Biochemist: The target is an acyl-CoA thioesterase from an unclassified Sediminibacterium.

Target sequence: MNRIKINLPEHFSFSTHLQIRVTDLNYGGHVGNDTVLSLLQEARQQFLQSRGYAELQVESYGLIMADAMVEYKKEMNHLDQIKIEIVATDFDKMGFDLYYKVTIQKNGEEILAVRAKTGMMLFDYQIGKKVSMTDKIIAVLH

Starting minibinder: SDDWLLIWIFNRPDGDDPAVVVVNKDVPPDELKALAAAVRKQFGVKRVIIAIVKSEDEVEYVEVES

Computed backbone of the complex, before any changes:
């Protein structure tokens, strides 16, 4: 069985801290695969907001998500303090990638929990079409 | 853990094509429903097909109803 491994960039331009809530847990008592996607979504929203954007507000456009890769390294549990680091990179004509590094903060240590990547595309929701990135948008997201 | 997940959509943006979610581990039925719901919401799709990789030569496909 072939293993997926995401090669994270060396540098991240944004970070946020979250605490795992009881509502984040599955029946097994840990964060489920679906909830990991929701945690990444929260961090993505905060990253965009830190740049003056939102998922549906990037200048006159918005974003759609074309693909994702998630590598689960360590289970996250109730009350875990996590850090999610994000960087936008691999810009091309229509979009870019977001990379995510999720670490558990425990006893002065950082434990890798998740590596992830989402492929993002610039999208005009009024006409329902992908549109080209601009130098301004690229510079703001860097 | 060596668990992973891939999500992929052909032919965006029309939304008629399903998202295909590839996982390398069995997922309990309740977690499949929750995973599919999250994918529908975040990717803006109506249909989700989960491909469970059993081995190098075996993949099980499940379409998860909303």
């Amino acid at each position: 069985m072939n293993r997926i491994k995401i090669n994270l960039p060396e540098h991240f331009s944004f970070s946020t801290h979250l605490q795992i809530r009881v509502t984040d847990l599955n029946y097994g008592g840990h964060v489920g695969n679906d909830t990991v996607l929701s945690l990444l979504q929260e961090a993505r929203q905060q990253f965009l907001q830190s740049r003056g954007y939102a998922e549906l507000q990037v200048e006159s456009y918005g974003l759609i998500m074309a693909d994702a890769m998630v590598e689960y390294k360590k289970e996250m549990n109730h009350l875990d303090q996590i850090k999610i680091e994000i960087v936008a990179t691999d810009f091309d004509k229509m979009g870019f990638d977001l990379y995510y590094k999720v670490t558990i903060q425990k006893n002065g240590e950082e434990i890798l929990a998740v590596r992830a990547k989402t492929g993002m595309m610039l999208f005009d929701y009024q006409i329902g079409k992908k549109v080209s990135m601009t130098d301004k948008i690229i510079a703001v997201l860097h | 853990s060596d668990d992973w997940l891939l999500i992929w959509i052909f032919n965006r943006p029309d939304g008629d094509d399903p998202a295909v979610v590839v996982v390398n581990k069995d997922v309990p039925p309740d977690e499949l429903k929750a995973l599919a719901a999250a994918v529908r919401k975040q990717f803006g799709v109506k249909r989700v097909i989960i491909a469970i990789v059993k081995s190098e030569d075996e993949v099980e496909y499940v379409e998860v109803e909303s």

Structural biologist: Every structure and binding effect here is computed, not measured.

Biochemist: Binder Phe43, in the first helix, lies against target Met65, Ala66 and Asp67. How does F43M compare with the starting design?

Structural biologist: The starting design is predicted to bind more strongly, so it stays. Methionine misses Ala66, probably because it covers less of this strand than a flat ring does.

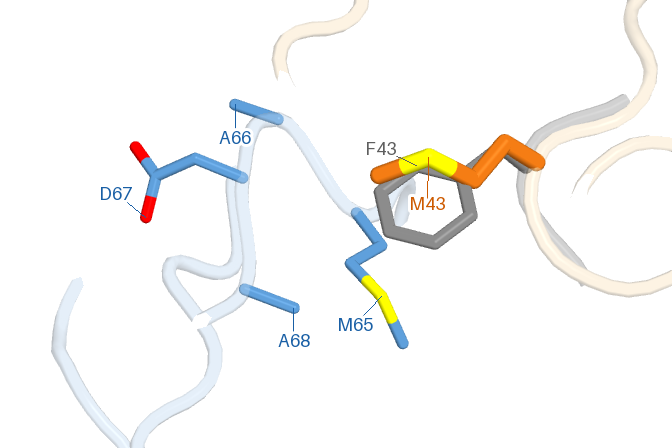
F43M beside target Met65 to Ala68, with the old side chain gray, the new one orange and target residues blue. Only one of the repeated predictions is pictured each time, with dashes for its possible hydrogen bonds; the discussion ignores those that don't recur across predictions.

Biochemist: Binder Val27, in a loop, grazes target Asn33. Any binding penalty from V27I?

Structural biologist: None; it's a predicted bonus, and this becomes the working design. Isoleucine also just grazes Asn33, so the contacts don't explain the gain.

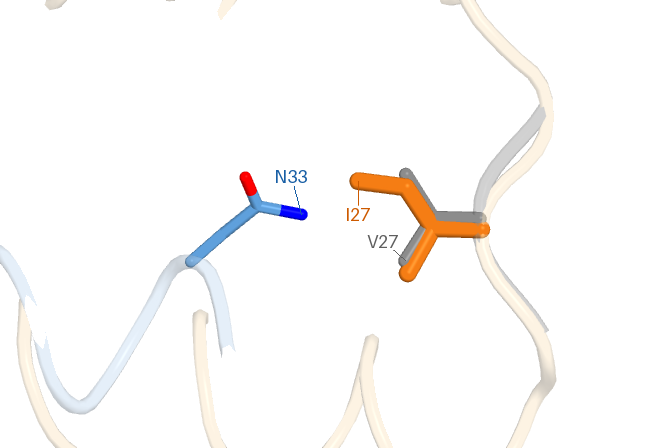
V27I beside target Asn33.

Biochemist: Binder loop residue Asp3 rests on target Tyr72, and their backbones hydrogen-bond. Any benefit from D3R?

Structural biologist: No, it's a predicted liability. Arginine leaves Tyr72 to hydrogen-bond with target Asn33, and binder Ser1 loses its hydrogen bonds to target Tyr72 and Lys73. The longer side chain may unsettle this end.

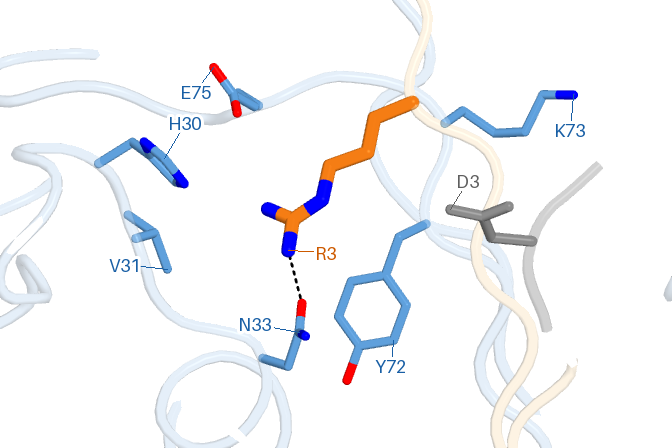
D3R amid target residues including Asn33, Tyr72 and Lys73, with the old binder overlaid on the new pose.

Biochemist: Leu6, in the binder's first strand, touches target Ile4 and Met69. Does L6Y weaken binding?

Structural biologist: Yes, in the model. Tyrosine keeps Ile4 but loses Met69, and binder Trp4 parts from target Asn2. The ring is probably too bulky here.

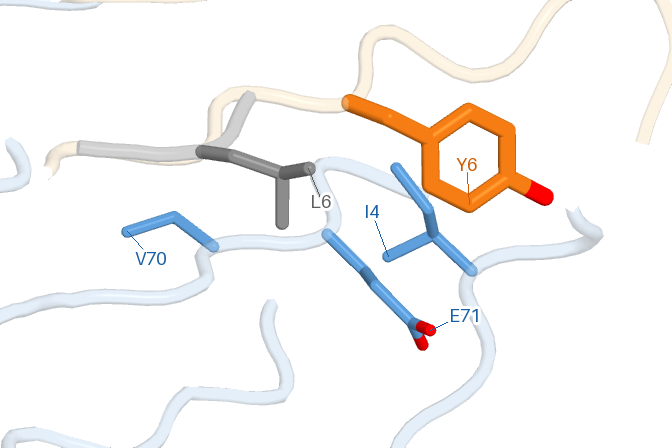
L6Y near target Ile4, Val70 and Glu71, with the old binder overlaid on the new pose.

Biochemist: Back to binder Asp3, against target Tyr72. Would D3E disrupt binding?

Structural biologist: Yes, predicted binding suffers. Glutamate retains the Tyr72 contacts, but binder Ser1 again loses its hydrogen bonds. Since the charge is unchanged, length may be the trouble.

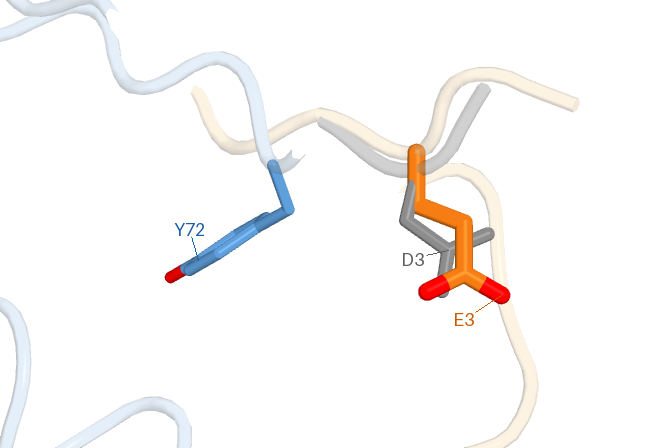
D3E beside target Tyr72.

Biochemist: Binder Ser1 hydrogen-bonds to target Tyr72 and Lys73. What happens with S1D?

Structural biologist: Predicted binding stays about level, and the working design stands. Aspartate gives up those bonds and only brushes target Met1 and Arg3, while binder Asp2 settles against Lys73. So losing Ser1's bonds may not explain the earlier penalties.

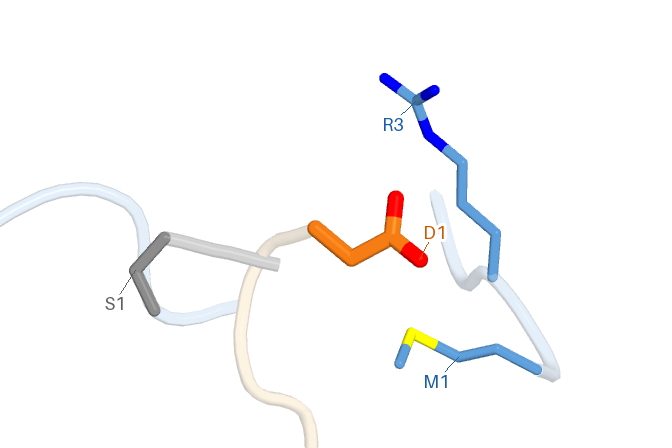
S1D near target Met1 and Arg3, with the old binder overlaid on the new pose.

Biochemist: Val39, in the binder's first helix, just reaches target Leu37. Which binds more strongly, V39F or the working design?

Structural biologist: The working design, by a wide predicted margin. Phenylalanine makes fuller contact with Leu37, but binder Ser1 comes loose. The ring may crowd the helix against the target or the binder's own core.

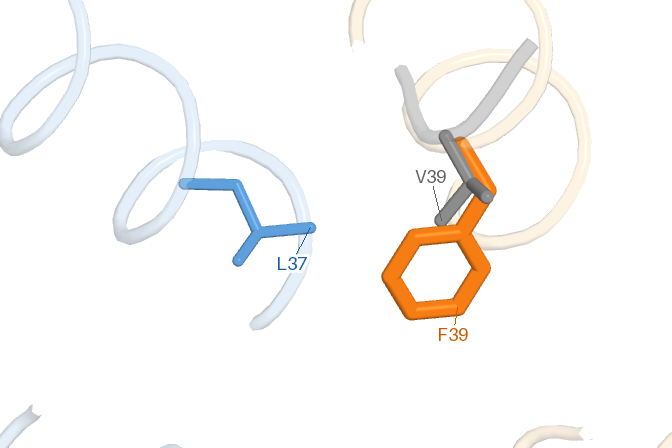
V39F beside target Leu37.

Biochemist: Binder Leu6 again, which touches target Ile4 and Met69. Any penalty from L6A?

Structural biologist: None predicted, and no bonus, so leucine stays. Alanine only skims target Ala68 and Met69. This position seems to tolerate shrinking better than growing.

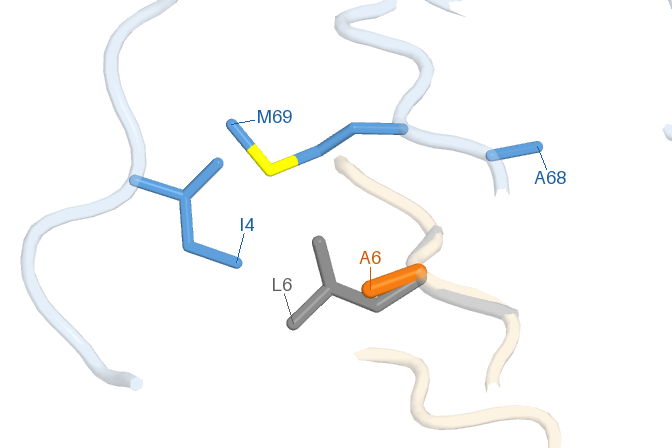
L6A near target Ile4, Ala68 and Met69.

Biochemist: Glu31, in the binder's first helix, hydrogen-bonds to target Asn26. Any benefit from E31K?

Structural biologist: No, a large predicted liability. Lysine loses that bond, and binder Arg12 and Leu35 shed contacts, although binder Ile9 gains a backbone bond to target Ala66. The site may need a hydrogen-bond acceptor, which lysine's side chain lacks.

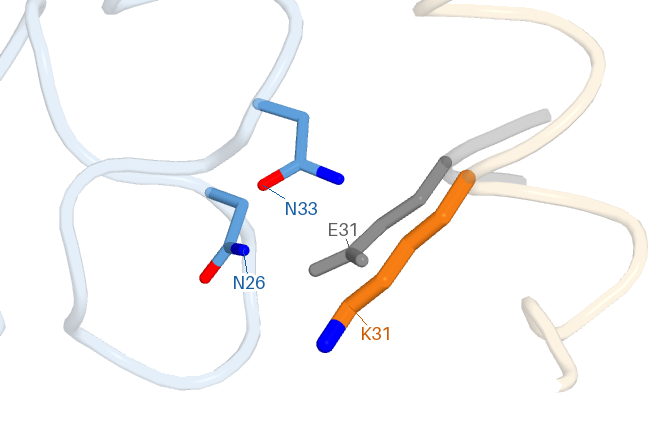
E31K near target Asn26 and Asn33.

Biochemist: Binder Ala38, in the same helix, lightly touches target Asp34 and Leu37. Does A38K make a weaker binder?

Structural biologist: Yes, far weaker by prediction. The complex can't be placed reliably, so its contacts are unknown. A long, charged side chain plausibly has no room between the helices.

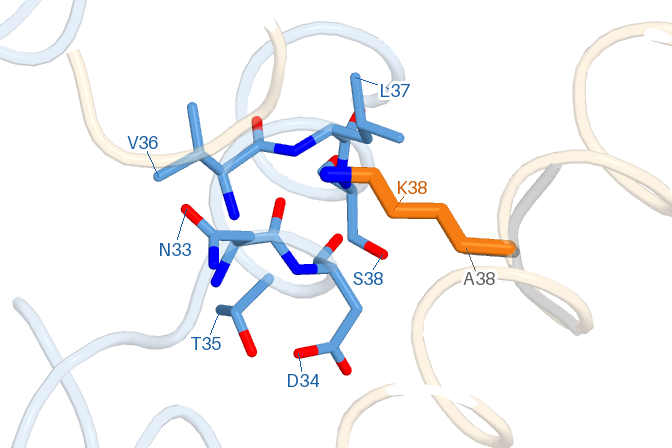
A38K near target Asn33 to Ser38, with the variant overlaid on the earlier design's pose.

Biochemist: Binder loop residue Asp2 skims target Tyr72 and Lys73. Would D2E disrupt binding?

Structural biologist: Yes, the model has it weakening. Glutamate finds no lasting contact, and binder Ser1 loses its backbone pairing with Lys73. Aspartate may hold its charge better placed for that lysine.

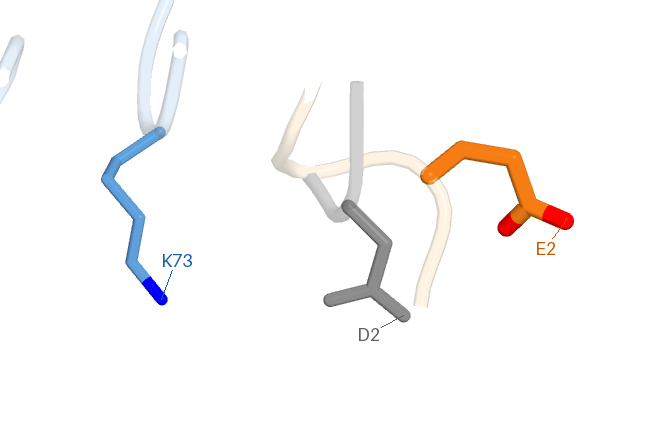
D2E near target Lys73.

Biochemist: Leu5, in the binder's first strand, pairs backbones with target Val70 and nestles against Val70 and Tyr72. What follows from L5W?

Structural biologist: Predicted binding drops sharply. The binder shifts, and tryptophan lies against target Asn33 and Tyr72, abandoning Val70. Its bulk probably pries the paired strands apart.

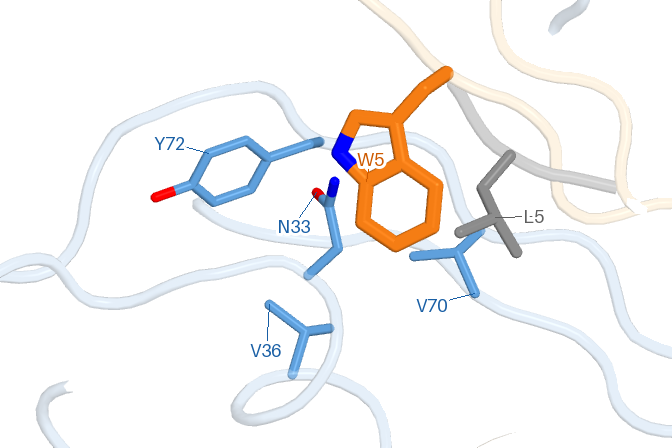
L5W among target Asn33, Val36, Val70 and Tyr72.

Biochemist: Binder Trp8, further along that strand, brushes target Ala66 and Asp67. How does W8I rank against the working design?

Structural biologist: Lower in predicted binding. Isoleucine brushes only Ala66, and distant binder Ser1 loses its hydrogen bonds. Such light local contacts offer little explanation.

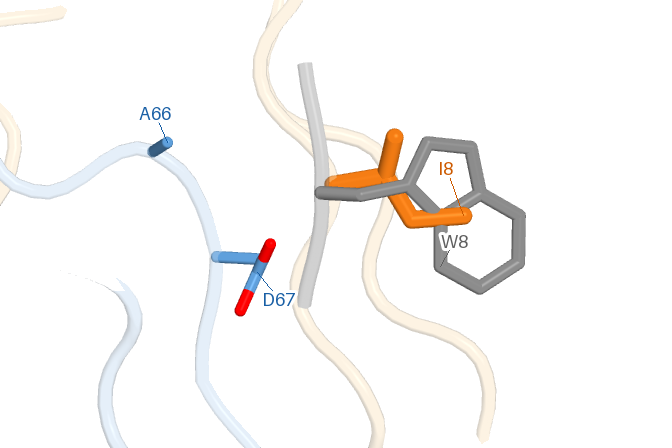
W8I near target Ala66 and Asp67.

Biochemist: Back to binder Glu31, the partner of target Asn26. Any penalty from E31R?

Structural biologist: Yes, a predicted penalty, though milder than lysine's. Arginine touches Asn26 without the hydrogen bond and forms a salt bridge with target Asp34. That bridge may only partly offset the missing acceptor.

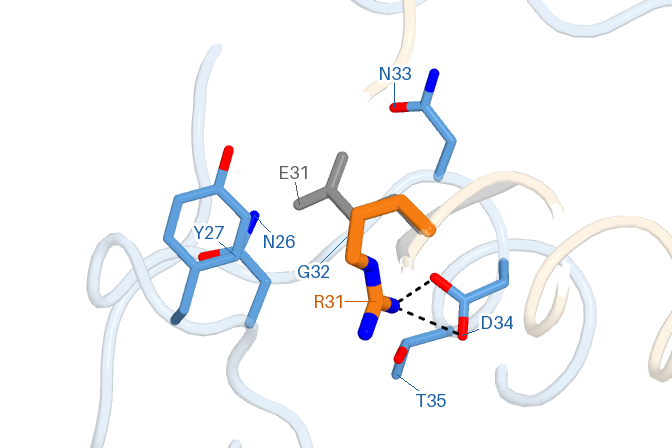
E31R amid target residues including Asn26, Asn33 and Asp34.

Biochemist: Binder Ala38 again, in light contact with target Asp34 and Leu37. Any benefit from A38T?

Structural biologist: Yes, a predicted benefit, and it joins V27I in the working design. Threonine sits firmly against Leu37. It probably fills a small gap that lysine would overrun.

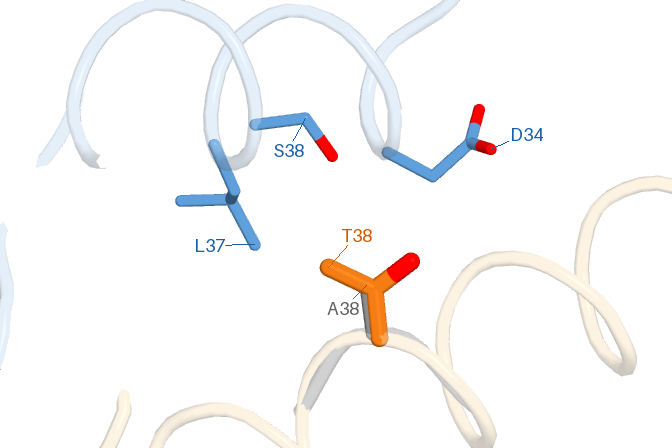
A38T beside target Asp34, Leu37 and Ser38.

Biochemist: Take binder Trp8, brushing target Ala66 and Asp67. Does W8R weaken binding?

Structural biologist: No, predicted binding is about the same, and tryptophan stays. Arginine brushes both residues, and binder Ile9 gains a backbone bond to Ala66. Reach may matter more than aromaticity here, since the shorter isoleucine fared worse.

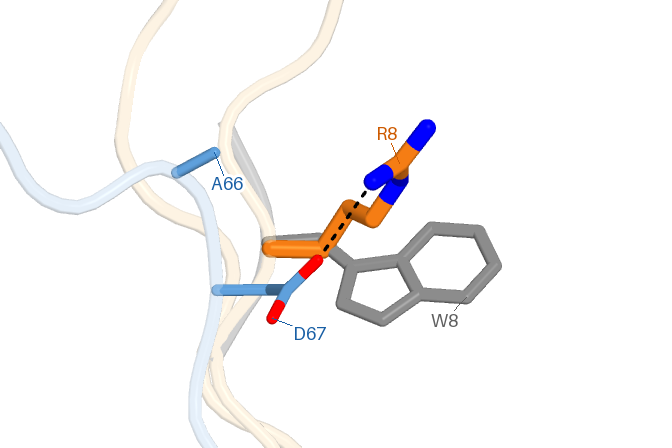
W8R near target Ala66 and Asp67.

Biochemist: Lys41, in the binder's first helix, has no consistent target contact. Would K41R disrupt binding?

Structural biologist: No, modelled binding looks undisturbed, and lysine stays. Arginine keeps the charge and only grazes target Ser38, probably too peripheral a contact to matter.

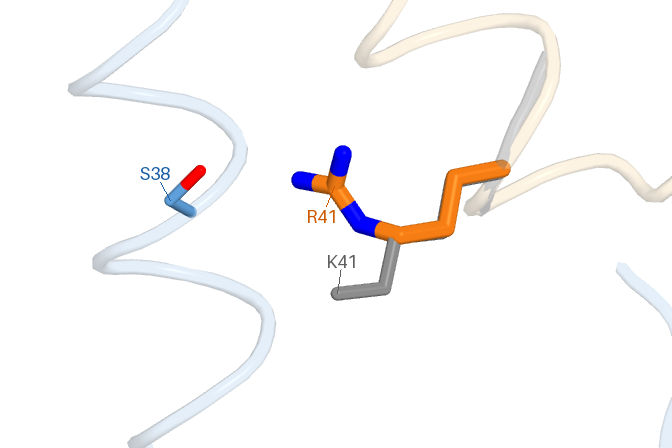
K41R near target Ser38.

Biochemist: Binder Phe43 spans target Met65, Ala66 and Asp67. What happens with F43I?

Structural biologist: Predicted binding decreases. Isoleucine holds only Met65, and binder Arg12 loses contact with target Ile64 and its hydrogen bond to Met65. As with methionine, the ring's breadth seems to be missed.

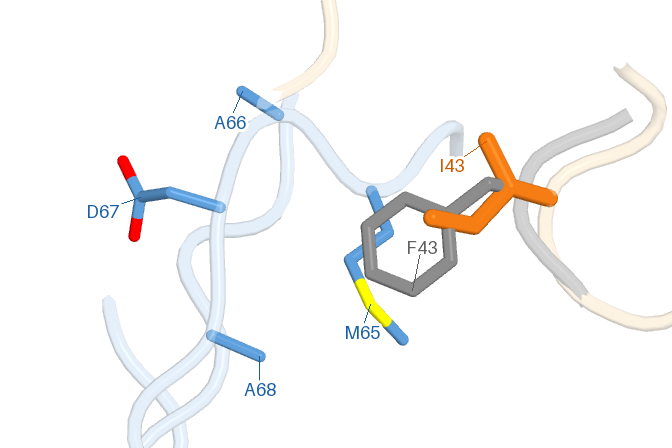
F43I beside target Met65 to Ala68.

Biochemist: Which design is best overall?

Structural biologist: The one carrying V27I+A38T. It is predicted to bind far better than the start, with a confidently modelled interface.

Final sequence: SDDWLLIWIFNRPDGDDPAVVVVNKDIPPDELKALAATVRKQFGVKRVIIAIVKSEDEVEYVEVES

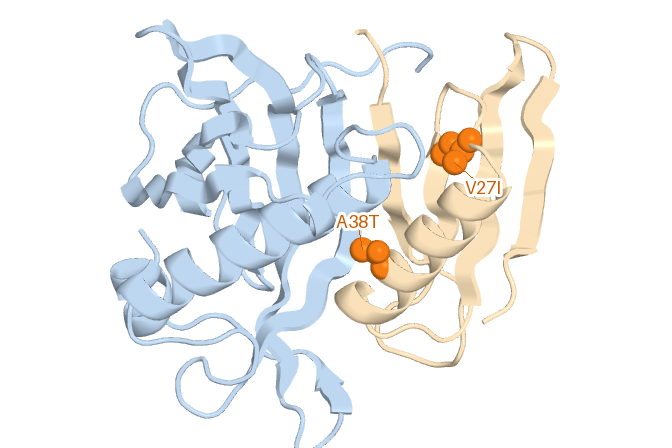
The whole final complex, with the target pale blue, the binder pale orange and the changed side chains as orange spheres.

Biochemist: So what does this target want from a binder?

Structural biologist: The predictions favor backbone pairing along its strand, with binder Asp3, Leu5 and Ile7 bonding to target Tyr72, Val70 and Ala68. They prefer short acidic side chains at binder positions 2 and 3, with Asp2 forming a salt bridge to target Lys73, and leucine at 5. Position 6 accepts leucine or alanine.

In the binder's helix, they favor phenylalanine at 43 across target Met65 to Asp67, and compact threonine at 38 and valine at 39 by target Leu37. Glutamate is preferred at 31, where it hydrogen-bonds to target Asn33 in the final model despite the like charge of nearby Asp34. Loop position 27 favors isoleucine, for unclear reasons.

Binder Arg12 and Pro13 also meet the target around Ile64, and binder Gln42 meets target Leu37 and Gln41, but their side-chain needs are untested.

The predictions argue against large rings at binder positions 5, 6 and 39, isoleucine at 8, positive charge at 31, lysine at 38, and trading the ring at 43 for methionine or isoleucine.